Biochemist: The target is a PTS EIIA type-2 domain-containing protein from Spirochaetota: MNLRTVLTPETVELHLKGTTKEQIIDEMLEILIKAGKVTDKAAALECVLDRERKMSTGMKHGIAIPHGKTDTVSDLVACIGISDNPVDFDSLDQEPCRIFIMTLSPVNKTGPHLQFLAEVSLLFKSADKRQEILKTNDKAEVIRILTE

The starting design is an antibody Fv: VH: DVQLQESGPSLVKPSQTLSLTCSVTGDSISVDLWSWIRKFPGNRLEYMGFVFFNDFIYYNPSLKSRISITRDTSKNQYYLDLNSVTTEDTATYYCANTDKPYWGQGTLVTVSA VL: DIVLTQSPATLSVTPGNSVSLSCRASQSVDDEFHWYQQKSHESPRLLIKYASTLVSGIPSRFSGSGSGTDFTLSINSVETEDFGMYFCQQSLEEYRTFGGGTKLEIK

The predicted pose of the binder on its target:
Amino acid sequence: MNLRTVLTPETVELHLKGTTKEQIIDEMLEILIKAGKVTDKAAALECVLDRERKMSTGMKHGIAIPHGKTDTVSDLVACIGISDNPVDFDSLDQEPCRIFIMTLSPVNKTGPHLQFLAEVSLLFKSADKRQEILKTNDKAEVIRILTE
Amino acid sequence: DVQLQESGPSLVKPSQTLSLTCSVTGDSISVDLWSWIRKFPGNRLEYMGFVFFNDFIYYNPSLKSRISITRDTSKNQYYLDLNSVTTEDTATYYCANTDKPYWGQGTLVTVSA
Amino acid sequence: DIVLTQSPATLSVTPGNSVSLSCRASQSVDDEFHWYQQKSHESPRLLIKYASTLVSGIPSRFSGSGSGTDFTLSINSVETEDFGMYFCQQSLEEYRTFGGGTKLEIK
């Protein structure tokens, strides 16, 4: 999977304003709608919230990965959001999150989804890359940091 | 450099549980996909499953009732348990991160009475 | 379940000649398709990823083509070090099925 085929500057938002998990998930879906990647917001929202209720997708080091499977998309779609303020996502390390990576994939195409998540997992290993992403005002730079 | 090393018994009796450990050095197993793959006599490869974040554990459907893959991030190890083995489970077992890629050297496990 | 069928099962070739190995998927896997080499007493080695992308460090005599259900691995001017087993693999599904393998042997 090539991150540059899934992510474009239109799928990056640098200033999420939500203060709750649900508000962040709603804003992230709006990124995908605005980029033309999702047309059925209600179906997408329901699948992400249903997944989140089973187990929080707040991970470590201020990163959360809200996601869902839905046949309302034909291929993997993804977006990245950076929040101005820390948001509680009930994360594994108990820290609030500022870096959000949302994915939606068809039910039967999980391989590309997992490969995408494996590639972005470098953010858990690199404090330098996390800091660069949090400081930038350039959407294309976010993508560059992830692909390099 | 990253190294993966399989360890465990080389002989297991039918109906017992085959248990293997993969020890990883040079990289962290707390993220990424970490897999078990086996090669049967006759050179057929079978992807058994993987672990990635605890809620992303996937198994080959043909093994789903018998297989368990777990990890201990404090030891940087991940594990394979295969229950109720038969002689059909005789194979060389590999741990791997196929995306990087990294592979262990493989360990032959024979299932025999 | 996605089944990958490799042909031929065995291919005998004189070094210097070119060969093609075939793999057919039982349903489309898009470009989520890879080729591995395994020599005796070694772990599998990734040659081609995503149908046609040559992995860094793999000789340029290896190439891959195809999409959907029909895939081909080509070896231009086979060298003695190329003999061994070749496997195709799909990654569209998370359990990532392998083909049955093609043995490439000296003629």

How does it sit on the target?

Structural biologist: All the structures and outcomes here are computed, and none has been measured experimentally. Binder residues are marked HC or LC for the heavy or light chain, numbered sequentially along each.

HC Leu33, Phe50, Phe52, Phe56 and Tyr58 gather around the target's helical Leu114. HC Val31 rests near target Lys125, which forms salt bridges with HC Asp27 and Asp32. LC Glu32, Leu92 and Glu94 meet the target stretch from Lys109 to Pro112. This design is our first reference, the running best against which a variant is judged.

Biochemist: What happens with HC L33E + HC F50L?

Structural biologist: The pair is predicted to be deleterious. Both original residues, in CDR-H1 and CDR-H2 respectively, lie against target Leu114, and the variant cannot be placed reliably. A charge beside that leucine or the loss of an aromatic ring could be responsible, but the effects cannot be separated.

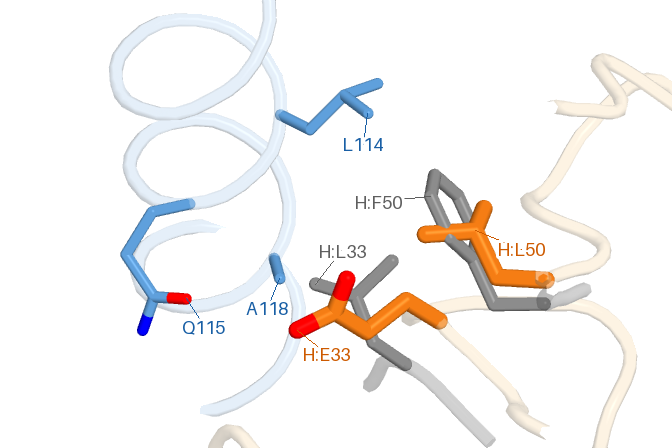
HC L33E + HC F50L near target Leu114, Gln115 and Ala118, with old side chains gray, new ones orange and target residues blue. Throughout, dashed lines are the polar contacts of just the one model drawn; a bond that most other predictions lack is treated as absent in the text.

Biochemist: And HC L33I alone?

Structural biologist: That is predicted to be neutral, so the reference stands. Isoleucine touches target Leu114 just as leucine does, suggesting that a similarly sized hydrophobic side chain serves despite different branching.

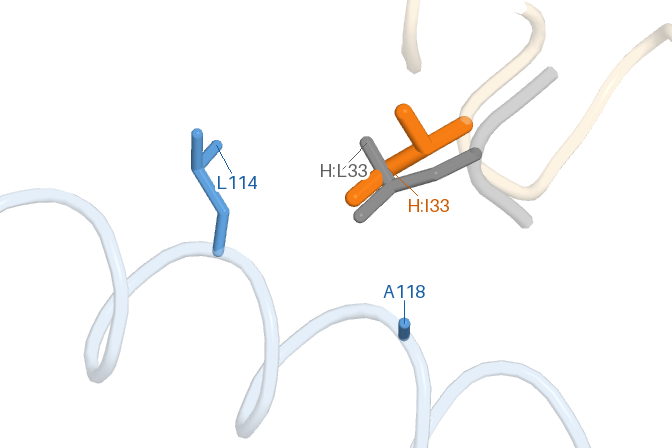
HC L33I beside target Leu114 and Ala118.

Biochemist: What about LC E32R, in CDR-L1?

Structural biologist: This charge reversal is predicted to be deleterious. The glutamate rests against target Pro112, while the variant has no dependable pose. Arginine's bulk or positive charge may suit this spot poorly.

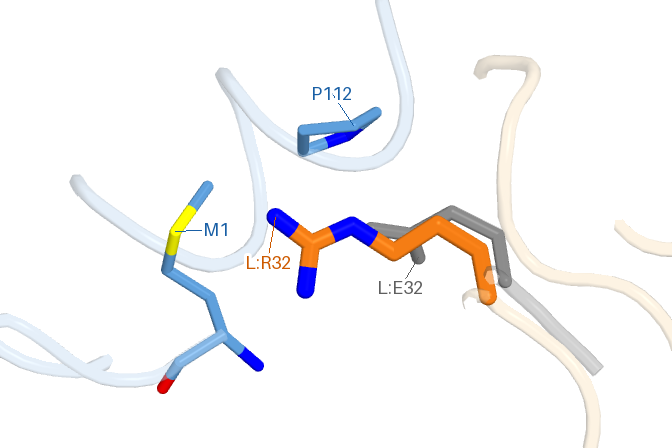
LC E32R near target Met1 and Pro112, with the variant laid onto the earlier design's pose.

Biochemist: How does HC L33V + LC Y50T fare?

Structural biologist: It is predicted to be deleterious. In the reference, HC Leu33 meets target Leu114, and LC Tyr50 in CDR-L2 grazes target Met1 and Gln115. Both replacements are smaller and might leave gaps, but the variant's placement is uncertain and neither can be singled out.

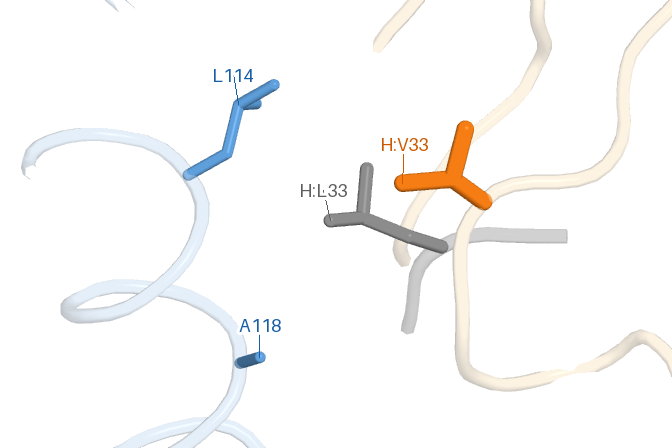
HC L33V with target Leu114 and Ala118.

Biochemist: What does HC V31N do in CDR-H1?

Structural biologist: The replacement is predicted to be deleterious. Valine nestles against target Ser121, Phe124 and Lys125, and with asparagine no trustworthy pose emerges. A small polar amide is probably a poorer partner for the phenyl ring and the lysine's hydrocarbon stem.

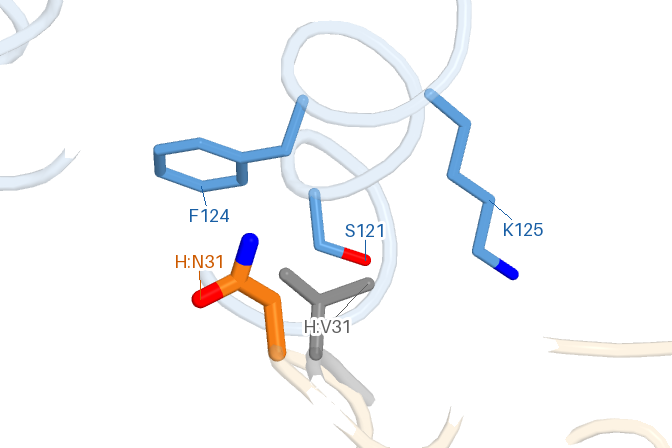
HC V31N near target Ser121, Phe124 and Lys125, with the variant overlaid on the earlier design's pose.

Biochemist: And HC F52W + LC S91N?

Structural biologist: Together they are predicted to be deleterious. HC Phe52 fits against Leu114, Leu117 and Ala118 on the target helix, while LC Ser91 in CDR-L3 only brushes target Gly111. Either larger side chain might crowd the helix, though without a reliable pose that is conjecture.

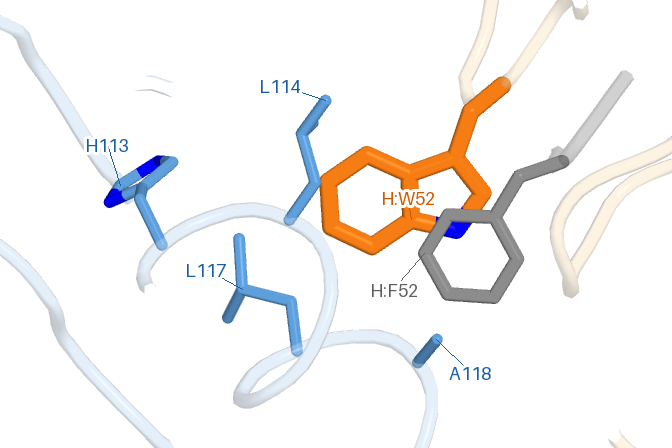
HC F52W among target His113, Leu114, Leu117 and Ala118.

Biochemist: What comes of HC V31Y + HC N54R?

Structural biologist: This variant is predicted to be beneficial and becomes the reference. HC Tyr31 keeps valine's contacts with target Phe124 and Lys125, offering them a broader surface. In CDR-H2, HC Asn54 has no steady partner, whereas arginine lies along target Met55, Met59 and Leu92, hydrogen-bonds to the backbone of Ser56 and Asp90, and forms a salt bridge with Asp90.

Meanwhile, HC Phe52 loses target Ala118 and HC Phe53 loses target Ile65. This comparison alone cannot say which replacement brings the gain.

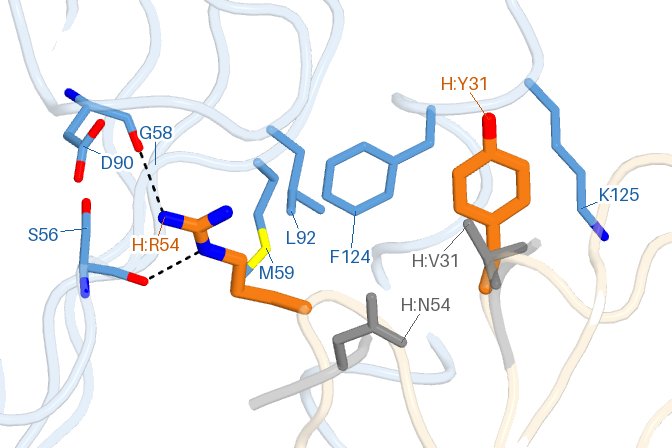
HC V31Y + HC N54R with target Ser56, Met59, Asp90, Leu92, Phe124 and Lys125, with the old binder laid onto the new pose.

Biochemist: From there, what about HC Y31D + HC F56I?

Structural biologist: That is predicted to be strongly deleterious. It removes the ring against target Phe124 and Lys125, along with the CDR-H2 ring against target Arg51, Met59 and His67, and leaves no credible pose. Lost packing at either site could explain it, and a negative charge offered to Lys125 apparently does not compensate.

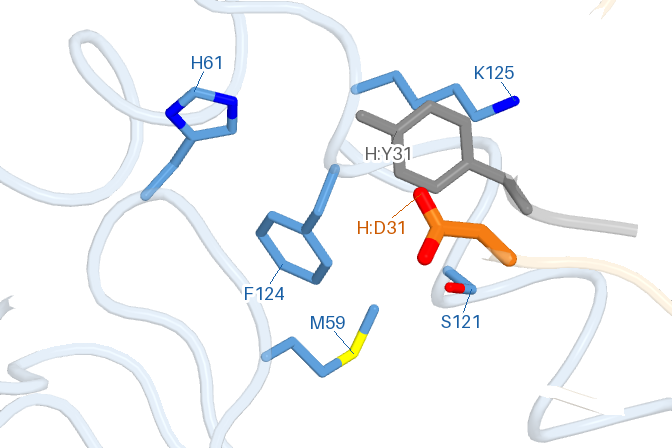
HC Y31D near target Ser121, Phe124 and Lys125.

Biochemist: How about HC D99L, in CDR-H3?

Structural biologist: It is predicted to be beneficial and is carried forward. Aspartate hardly reaches target Gln115, while leucine settles against it. A nonpolar side chain probably covers this helix face without the cost of stripping water from a carboxylate.

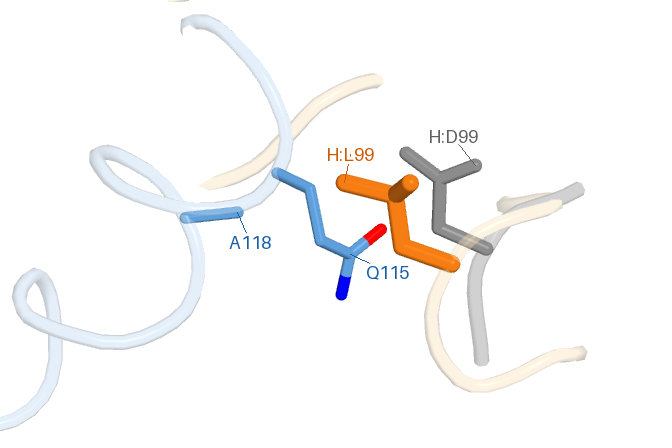
HC D99L beside target Gln115 and Ala118.

Biochemist: And HC Y31K?

Structural biologist: Lysine there is predicted to be strongly deleterious. In the current reference, tyrosine contacts target Lys60, Phe124 and Lys125, and its backbone hydrogen-bonds to Ser121. Lysine retains only the Phe124 contact. It likely suffers both from losing the ring and from bringing positive charge near the target's lysines.

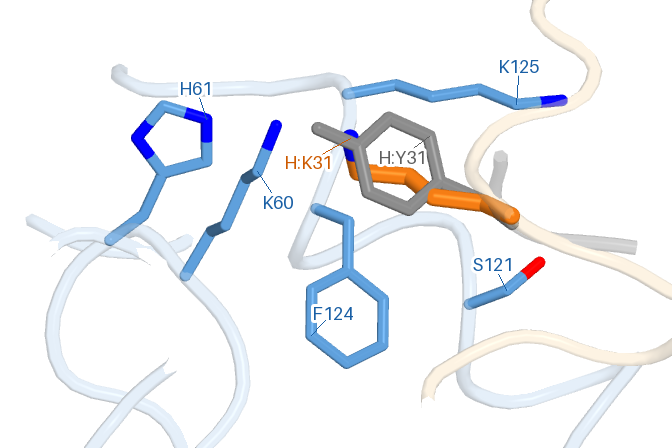
HC Y31K among target Lys60, Ser121, Phe124 and Lys125.

Biochemist: What if HC R54N restores the original residue?

Structural biologist: The reversal is predicted to be neutral, so the reference keeps arginine. Its packing and its hydrogen bonds to the target backbone at Ser56, Gly58 and Asp90 give way to glancing contacts with Met55, Met59 and Leu92, while HC Phe53 gains target Leu117. Arginine's extensive network therefore seems to add little, which points to HC Tyr31 as the likelier source of their joint gain.

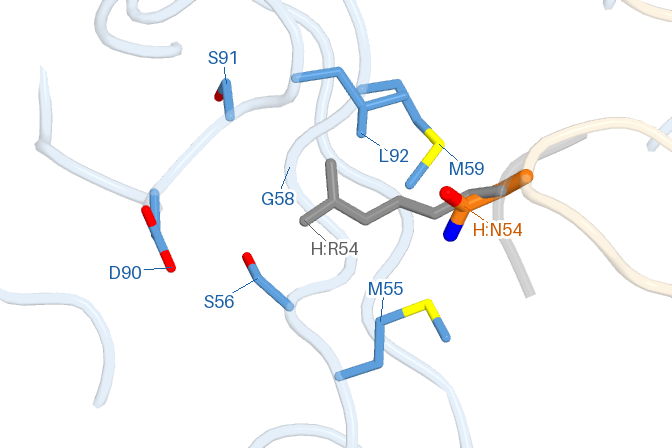
HC R54N near target Met55, Ser56, Gly58, Met59, Asp90 and Leu92.

Biochemist: What is the outcome for HC Y31E + LC E94N?

Structural biologist: The combination is predicted to be deleterious. Of tyrosine's partners, HC Glu31 keeps only target Lys125. In CDR-L3, LC Asn94 preserves the packing and backbone hydrogen bond with target Thr110 but loses Leu114, and LC Glu93 gains a hydrogen bond to Thr110. A cost for removing tyrosine would fit the earlier variants, although the LC replacement may contribute.

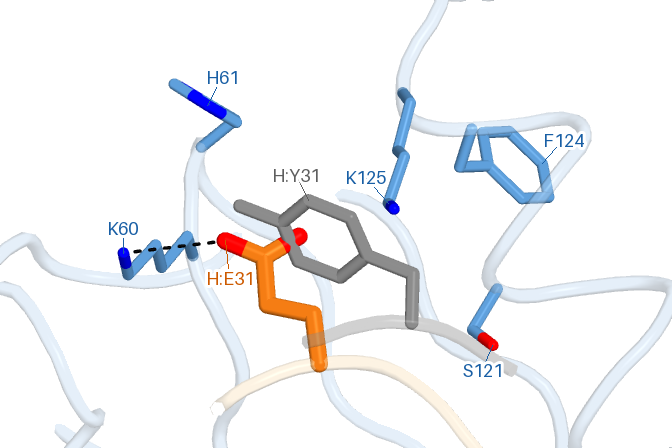
HC Y31E with target Lys60, Ser121, Phe124 and Lys125.

Biochemist: And LC Y50H?

Structural biologist: This one is predicted to be neutral, and tyrosine stays. In the reference it leans on target Met1 and hydrogen-bonds to that residue's backbone. Histidine makes no lasting contact, so this attachment to the target's N-terminus appears dispensable.

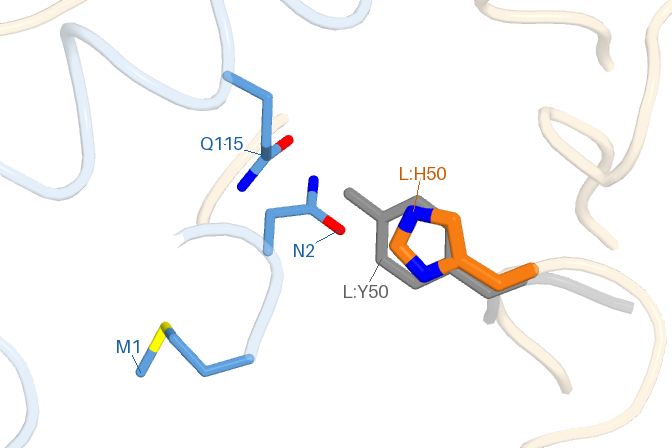
LC Y50H near target Met1, Asn2 and Gln115.

Biochemist: What does LC E32Q do?

Structural biologist: Glutamine is predicted to be beneficial and joins the reference. Both residues sit against target Pro112, so the contacts do not explain the gain. Since arginine fares poorly here too, an uncharged side chain of glutamate's size may be the better neighbour for proline.

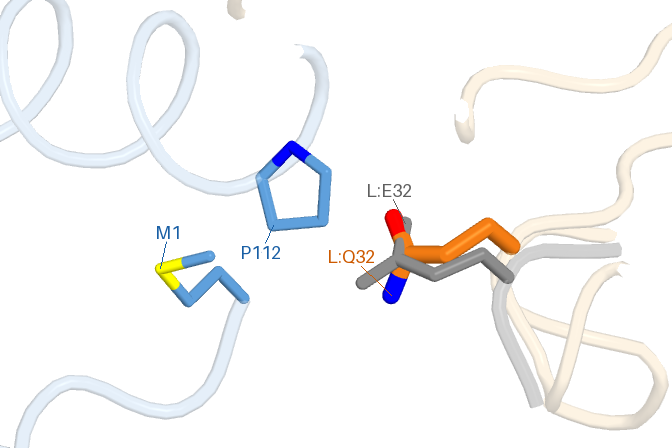
LC E32Q beside target Met1 and Pro112.

Biochemist: How does HC Y58G + LC E93S turn out?

Structural biologist: The pair is predicted to be beneficial, and both replacements are kept. By now HC Tyr58 in CDR-H2 has no stable target contact, and neither does glycine. In CDR-L3, LC Glu93 skims target Thr110 and Gly111, and serine skims only Gly111.

Their neighbours shift, however. HC Phe56 leaves target Arg51 and Met55 for Leu114, and LC Glu94 trades packing against target Thr110 for a hydrogen bond. The benefit may be indirect, and it cannot be assigned to either replacement.

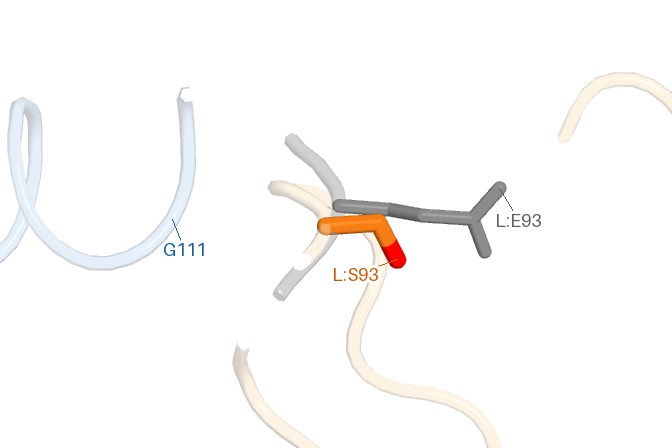
LC E93S next to target Gly111.

Biochemist: And HC F56I by itself?

Structural biologist: Alone it is predicted to be neutral, so phenylalanine remains. The ring contacts target Leu114, whereas isoleucine only grazes Arg51 and His67. That tolerance suggests HC Y31D drives the large loss in the earlier pairing, though the surrounding design differs.

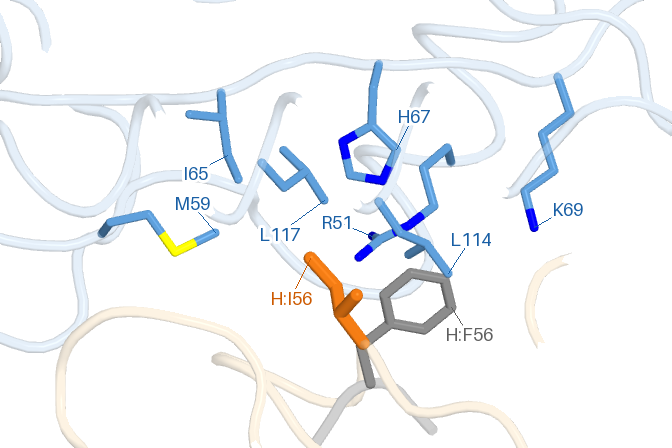
HC F56I among target Arg51, His67, Leu114 and Leu117.

Biochemist: Which design comes out best overall?

Structural biologist: The one carrying HC V31Y + HC N54R + HC Y58G + HC D99L + LC E32Q + LC E93S: VH: DVQLQESGPSLVKPSQTLSLTCSVTGDSISYDLWSWIRKFPGNRLEYMGFVFFRDFIGYNPSLKSRISITRDTSKNQYYLDLNSVTTEDTATYYCANTLKPYWGQGTLVTVSA VL: DIVLTQSPATLSVTPGNSVSLSCRASQSVDDQFHWYQQKSHESPRLLIKYASTLVSGIPSRFSGSGSGTDFTLSINSVETEDFGMYFCQQSLSEYRTFGGGTKLEIK

It is predicted to be far better than the start, with a confidently modelled interface. Here HC Tyr31 lies against target Leu122 and Lys125, and HC Leu99 against target Ala118, Glu119 and Leu122.

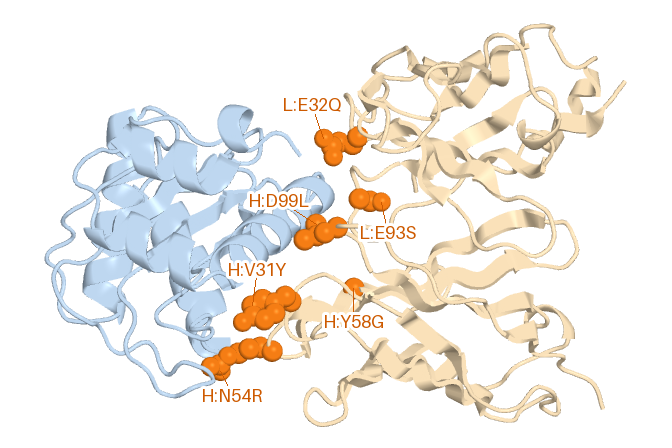
The whole final complex, with the target pale blue, the binder pale orange and side chains that differ from the start as orange spheres.

Biochemist: So what does this target want from a binder?

Structural biologist: The predictions favor hydrophobic cover along the target surface from Leu114 to Lys125. That means tyrosine at HC 31, leucine at HC 99, and leucine or isoleucine at HC 33. HC Phe50 and Phe52 complete that cover, though they are only ever replaced in pairs. Beside target Pro112, uncharged glutamine is favored at LC 32.

Around this core, the final model has salt bridges from HC Asp27 to target Lys125, LC Asp30 to target Lys109 and LC Glu94 to target Lys69, plus a backbone hydrogen bond between LC Leu92 and target Gly111. Their individual worth is untested. HC Gly58 and LC Ser93 are favored as a pair, while HC 54, HC 56 and LC 50 each tolerate a replacement that sheds contacts.

The predictions argue against charged or small polar residues at HC 31 and arginine at LC 32. More tentatively, they disfavor shrinking, charging or enlarging the side chains that HC 33, 50 and 52 present to the helix around target Leu114.